User: A valine on an exposed strand of Nocardioides coenzyme PQQ synthesis protein D (PqqD) meets my 92-residue minibinder through both its backbone and its side chain.

The target is: MRIVRRPVTDELLIDGELVVLIDDQVLVLSEVASTALHGLVTDVWTSSEDLTACLEASVGLPEEGESAVFALVSSLESAGLVDVDR

The starting binder is: SEAILAKLAGKSVEIPGSPDIRIIFQFIEEDGEYKFILTILKKNGSWKELVIDFDELSEPMQDALIQIFMEILEAEENGEDEEDLPFSIKYI

In silico complex, binder last:
Amino acid sequence: MRIVRRPVTDELLIDGELVVLIDDQVLVLSEVASTALHGLVTDVWTSSEDLTACLEASVGLPEEGESAVFALVSSLESAGLVDVDR
Amino acid sequence: SEAILAKLAGKSVEIPGSPDIRIIFQFIEEDGEYKFILTILKKNGSWKELVIDFDELSEPMQDALIQIFMEILEAEENGEDEEDLPFSIKYI
């Protein structure tokens, strides 16, 4: 699958966690979610394999890391932070 | 405005709508400086505190956080259903 980052109104980084303003919502991202969003580029599609490699290199992943990345991407998609092409 | 900030200082609300975590949202004044404090409490008992200096925020973020704080505070004080509020904070 492929992932693209969507633009946000504003964001700030606090102790490794992003606080993001999008529409009428403020989103506080965990360290893993924040690292994932940092590994994505607005209007540039990224493969889930490349995102997984980025997360492995940055924060490390458990043995079932692919499933964890899919769940994370689904959460980001539901929040409106990314679009996903499956 | 300063008058609104002074009225809100010292108050605390709980962010609704998150079944897996609790988020406590506080606004404080400390030595002439205003801060938001977000405390994220997870089901496993772990927690994290984010301290947000109000004056360092962009104006859009200041407005959004104040609006959310005021709306939740009013809903709690009036016993209203907070699930219908137009603004929210979520943890991901």

How do they fit together?

Advisor: The complexes are computer models, so every structure and binding outcome here is predicted rather than measured. That valine is target V26. Binder residues 88 to 92 run alongside it, making backbone hydrogen bonds to target V26, V28 and S30. The binder's second helix covers target L21 and V26, and its fourth strand lies against target I14. This design is our first baseline.

User: Binder A64 touches target L21, while Y91 hydrogen-bonds to target E17 and contacts V28 and S30. Does A64F+Y91T bind more tightly or more loosely?

Advisor: Far more loosely, by prediction. No reliable arrangement emerges, so new contacts are unknown. Crowding at the helix or losing the tyrosine's interactions could be responsible.

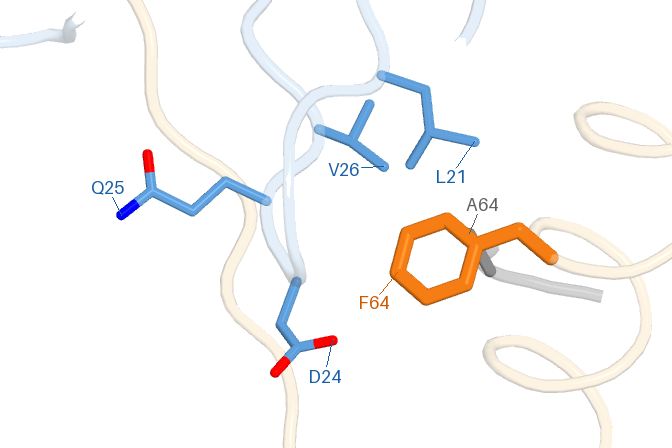
A64F near target L21, D24, Q25 and V26, with the old side chain gray, the new one orange and target residues blue. These views use one predicted model apiece and draw its polar contacts as dashes; a bond that most other predictions lack is treated as absent in the text.

User: Binder L50 touches target I14, and the terminal I92 touches target L27. What is the expected outcome of L50E+I92Y?

Advisor: Greatly diminished binding is expected. Y92 adds target L29, S75 and A79, but E50 sits near target D15, where like charges may repel.

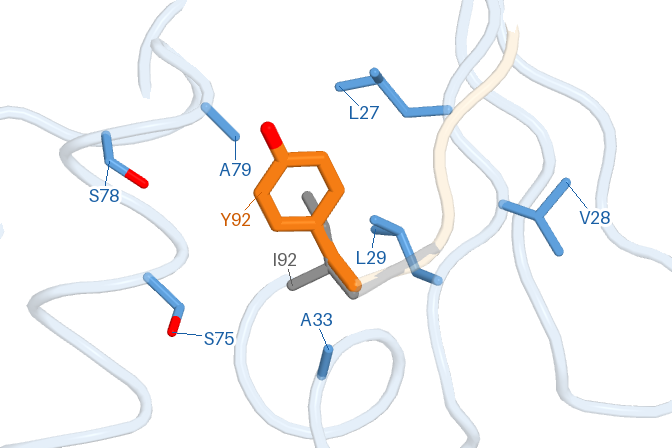
I92Y near target L27, L29, S75 and A79.

User: Binder V51 grazes target I14, and L65 rests on target V26. Would ordering V51I+L65F give me a better binder?

Advisor: No, a predicted equivalent, so the baseline stays. F65 also reaches target V19, perhaps offsetting contacts lost at target L12 and D15.

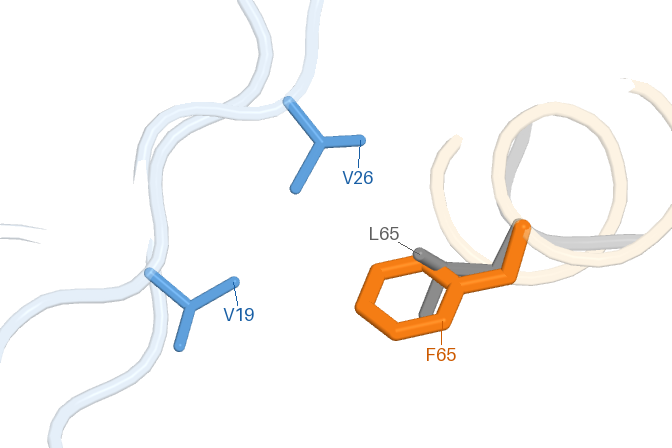
L65F beside target V19 and V26.

User: How would I40V+L50F change engagement? Binder I40 only brushes target V28, while L50 covers target I14.

Advisor: It weakens modelled engagement. F50 spreads onto target E17 and V28, and hydrogen bonds to target D15 and E17 disappear. The ring may disturb that polar edge.

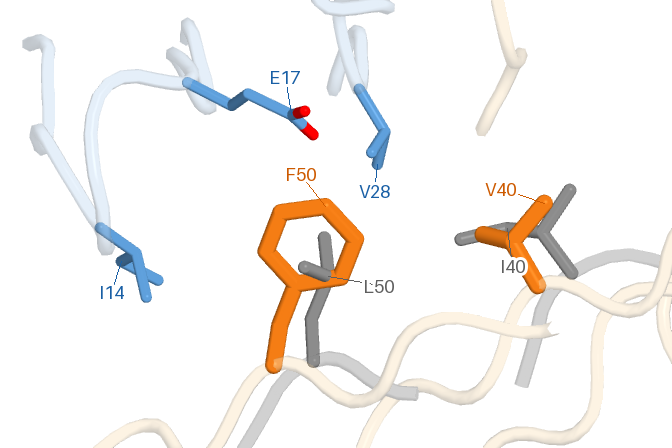
I40V+L50F with target I14, E17 and V28.

User: In the binder's loops, L57 touches target L12 and S88 bonds to the backbone of target V26. Does L57Y+S88V hurt binding?

Advisor: Yes, it is predicted to. Y57 keeps its contact, but V88 loses the backbone bond, which may loosen the strand pairing.

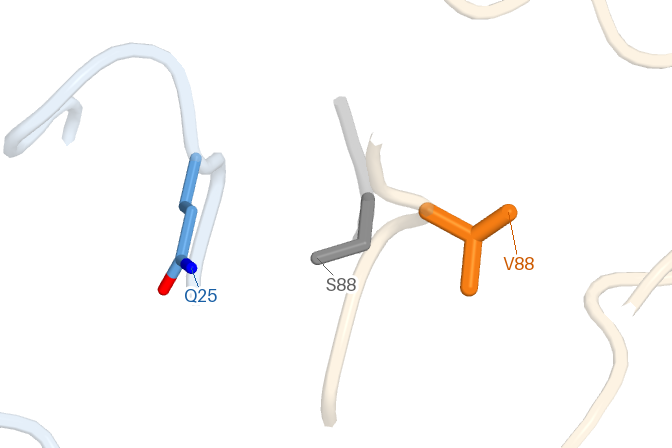
S88V beside target Q25.

User: Binder I68 lies against target V26, and Y91 against target E17, V28 and S30. Is I68W+Y91R tighter or looser than the baseline?

Advisor: Much looser in the prediction, with no dependable placement of the binder. Tryptophan may crowd the helix, or arginine may substitute poorly for the ring; this round cannot separate them.

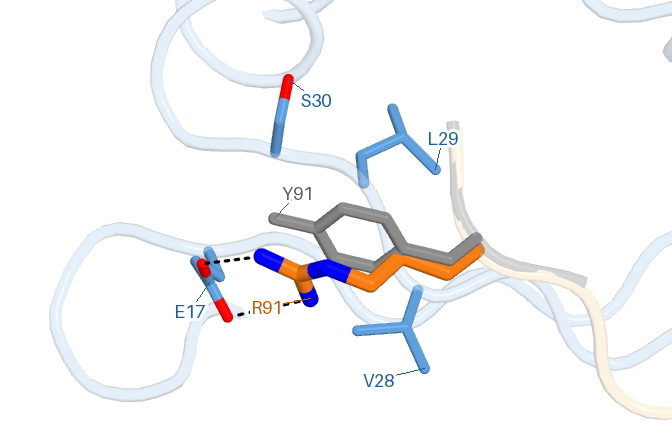
Y91R near target E17, V28, L29 and S30.

User: What should I expect from V51W+I89W? Binder V51 skims target I14, and I89, on the pairing strand, contacts target V26.

Advisor: Diminished binding is predicted. W51 stays peripheral and W89 adds target V28, but binder Y91 loses its bond to target E17. Bulk at 89 may shift the strand.

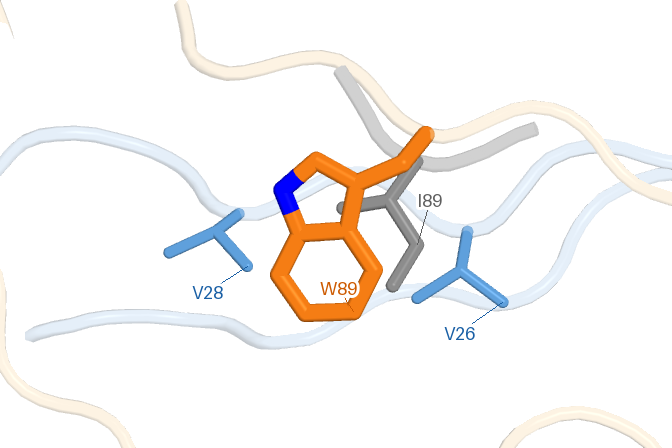
I89W with target V26 and V28.

User: Binder K48 forms a salt bridge with target E17 and bonds to the backbone of target D15, while L65 meets target V26. Would K48L+L65V be a better binder to order?

Advisor: No, a worse one is predicted. Leucine cannot make either polar interaction, and the shorter V65 loses steady contact. Either loss could matter.

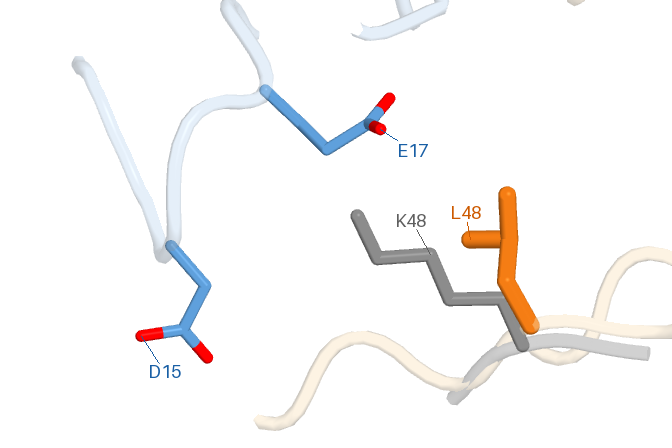
K48L near target D15 and E17.

User: Binder S88 and I89 meet target V26 by backbone and side chain, respectively. What does S88W+I89F do to engagement?

Advisor: Predicted engagement weakens. W88 keeps the backbone bond, but F89 moves to target V28 and binder A64 leaves target L21. A ring at 89 may fit poorly.

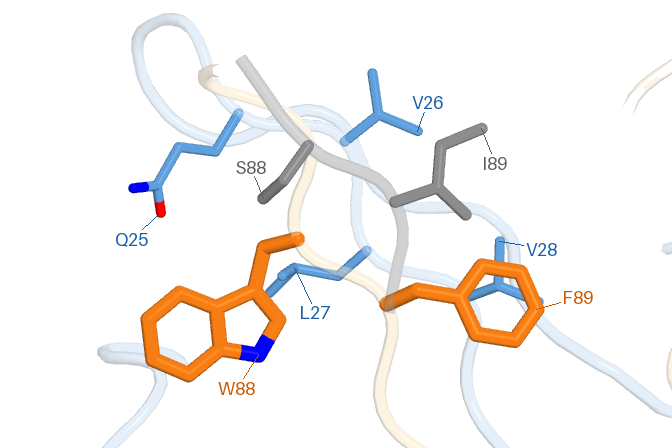
S88W+I89F near target Q25 to V28, with the old binder laid onto the new pose.

User: Binder L50 sits on target I14, and I92 on target L27. Does L50A+I92L hurt?

Advisor: Yes, predicted binding falls sharply. A50 still touches target I14 but presumably buries less of it, while L92 trades target L27 for L29.

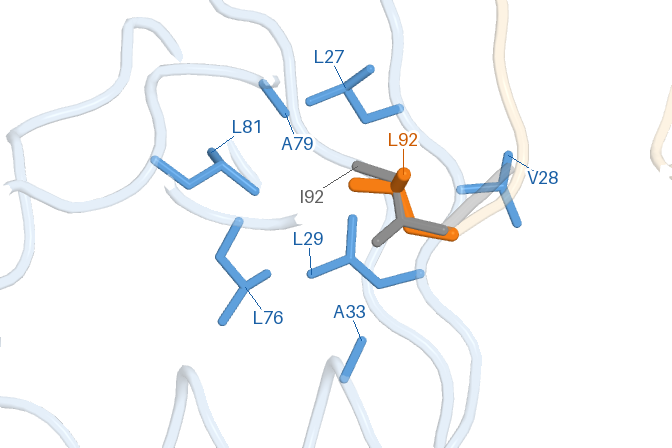
I92L among target L27, V28, L29 and A79.

User: With binder I40 grazing target V28 and L50 on target I14, does I40L+L50F bind more tightly or more loosely?

Advisor: More loosely, as modelled. F50 again reaches target E17, and the same hydrogen bonds to target D15 and E17 vanish. That repetition points toward L50F, though it is never tested alone.

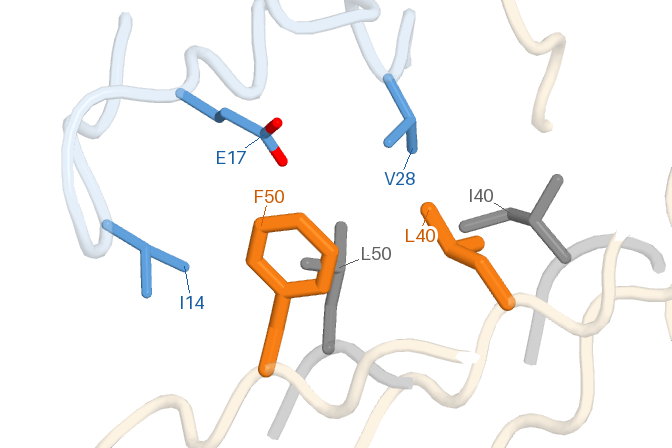
I40L+L50F with target I14, E17 and V28.

User: Binder F69, in the second helix, has no steady target contact, and I89 touches target V26. What is the outlook for F69M+I89L?

Advisor: Predicted binding improves, and this becomes the baseline. L89 stays on target V26, now joined by binder M61, while M69 remains off the interface. Binder I92 shifts from target L27 to L29. The helix and strand may settle together better, but neither replacement earns the credit alone.

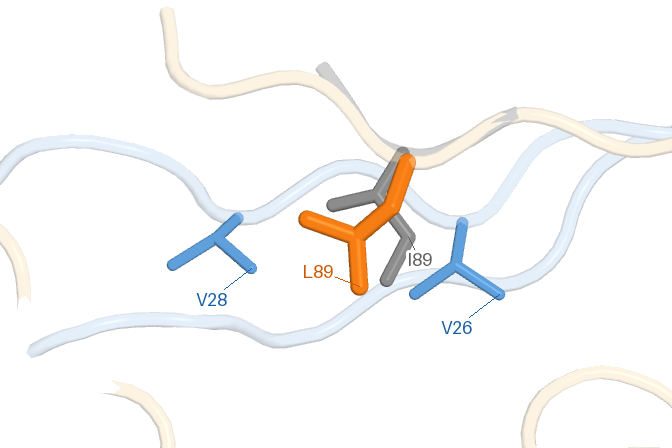
I89L with target V26 and V28.

User: Binder I52 contacts target I14, and I92 now meets target L29. How would I52Y+I92F affect engagement?

Advisor: It greatly weakens computed engagement. Y52 adds target V19, and F92 adds target L27, L76 and A79. These gains don't explain the drop, though the rings may strain the fit.

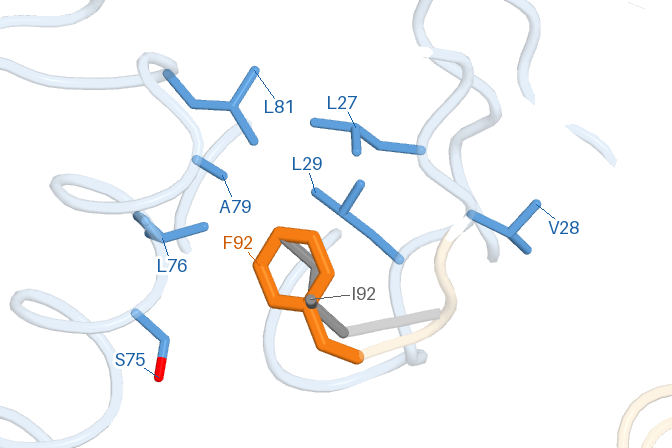
I92F near target L27, L29, L76 and A79.

User: Binder I40 brushes target E17 and V28, and I52 rests on target I14. Does I40P+I52L hurt binding?

Advisor: No, it is predicted to help, and both replacements join the baseline. L52 spans target L12 and I14, while P40 hardly touches the target. Binder I23 gains target V28, binder L38 gains target V19, and binder K42 takes over the salt bridge to target E17 from K48. Proline often disrupts strands, but here the pair may reshape the sheet usefully.

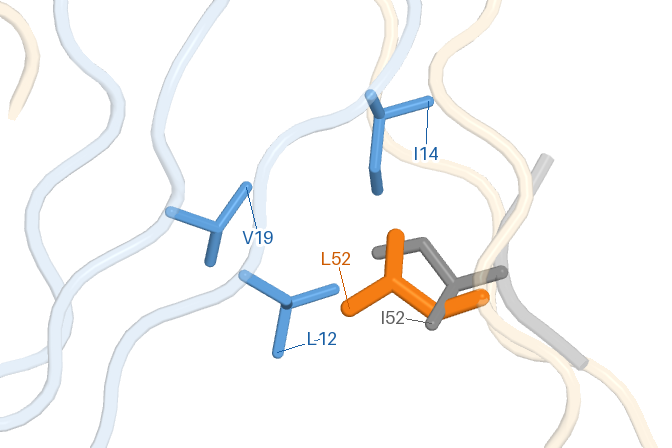
I52L with target L12, I14 and V19.

User: Binder L50 touches target I14 and E17, and M61 spans target D10, L21 and V26. Is L50K+M61H tighter or looser?

Advisor: Far looser by prediction, without a trustworthy bound structure. More polar side chains probably suit this largely hydrophobic face poorly.

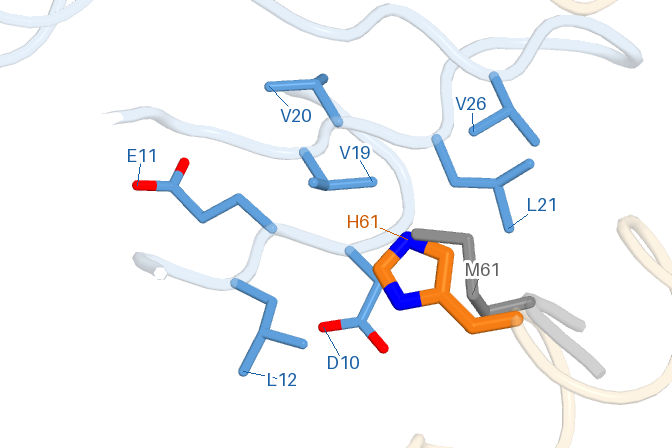
M61H near target D10, L12, L21 and V26.

User: Binder loop residues L85 and P86 make no lasting target contact. What is expected of L85A+P86D?

Advisor: Binding is expected to stay about the same, so the baseline stands. Neither new residue engages the target, which likely explains the tolerance.

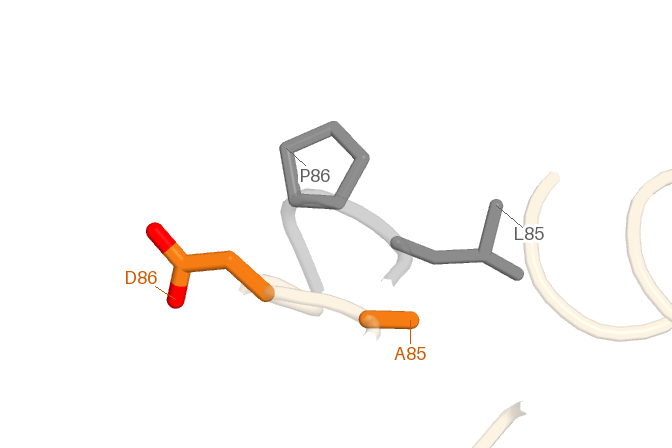
L85A+P86D, with no target residue close enough to draw.

User: Binder I23 touches target V28, and P60 touches target T9. Would ordering I23R+P60E get me something better?

Advisor: No, the prediction is worse. E60 keeps target T9, but R23 disengages, and binder L38, K42 and L52 lose their recently gained contacts. Arginine may unsettle the sheet.

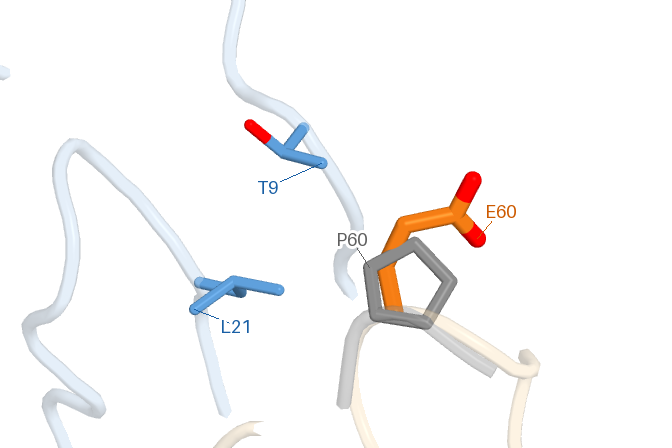
P60E near target T9 and L21.

User: With binder P60 on target T9 and I92 back on target L27, how would P60V+I92M change engagement?

Advisor: Predicted engagement is about the same, and neither is kept. V60 moves to target L21, and M92 reaches target L29, S75, L76, A79 and L81. Contacts lost at target V26 and V28 may cancel those gains.

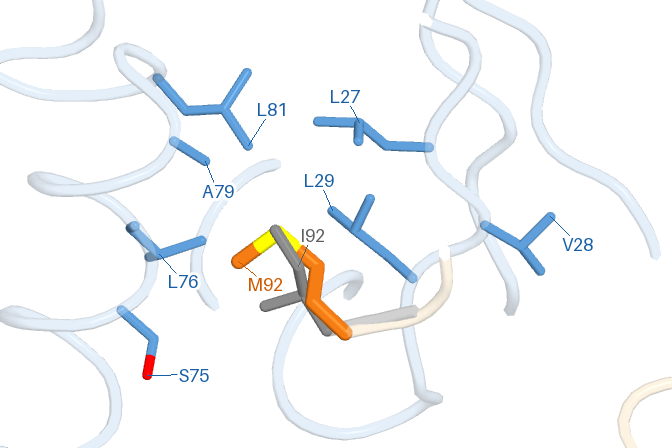
I92M among target L29, S75, L76, A79 and L81.

User: Binder K42 pairs with target E17, and A64 sits against target L21. Does K42M+A64G hurt?

Advisor: Yes, it hurts predicted binding. Both contacts disappear. Methionine lacks the charge, and glycine removes a methyl group and may loosen the helix, so either could contribute.

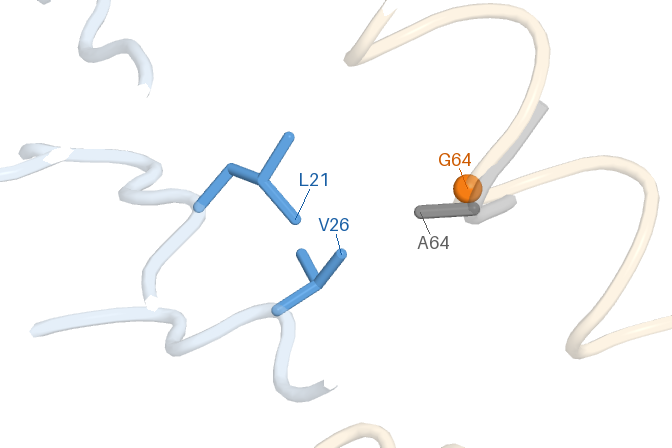
A64G near target L21 and V26.

User: Which design comes out best, and what does this target want?

Advisor: The best carries I40P+I52L+F69M+I89L, with a confidently modelled interface and predicted binding far better than the start's.

Its sequence is: SEAILAKLAGKSVEIPGSPDIRIIFQFIEEDGEYKFILTPLKKNGSWKELVLDFDELSEPMQDALIQIMMEILEAEENGEDEEDLPFSLKYI

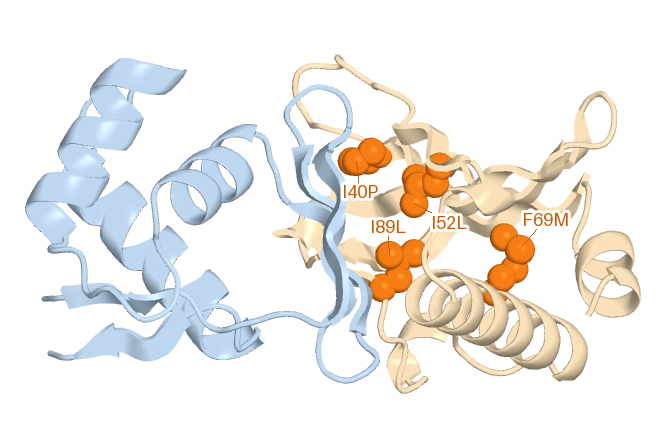
The final complex, with the target pale blue, the binder pale orange and side chains that differ from the start as orange spheres.

The predictions favor a binder strand paired with target V26, V28 and S30, beside hydrophobic side chains of moderate size. On the binder, that means leucines at 50 and 52 over target I14 and L12, leucine at 89 on target V26, and M61, a small A64, L65 and I68 covering target L21 and V26. They also favor keeping binder Y91 and I92 on the paired strand, and lysines at 42 and 48 near target E17 and D15.

Because replacements come in pairs, the cautions are inferences. The predictions lean against aromatic rings at binder positions 50, 52, 64, 68, 89 and 92, charges at 23 or 50, shrinking 50, 64 or 65, and removing the lysine that pairs with target E17. They favor a close fit that preserves the strand pairing over larger side chains that merely touch more of the target.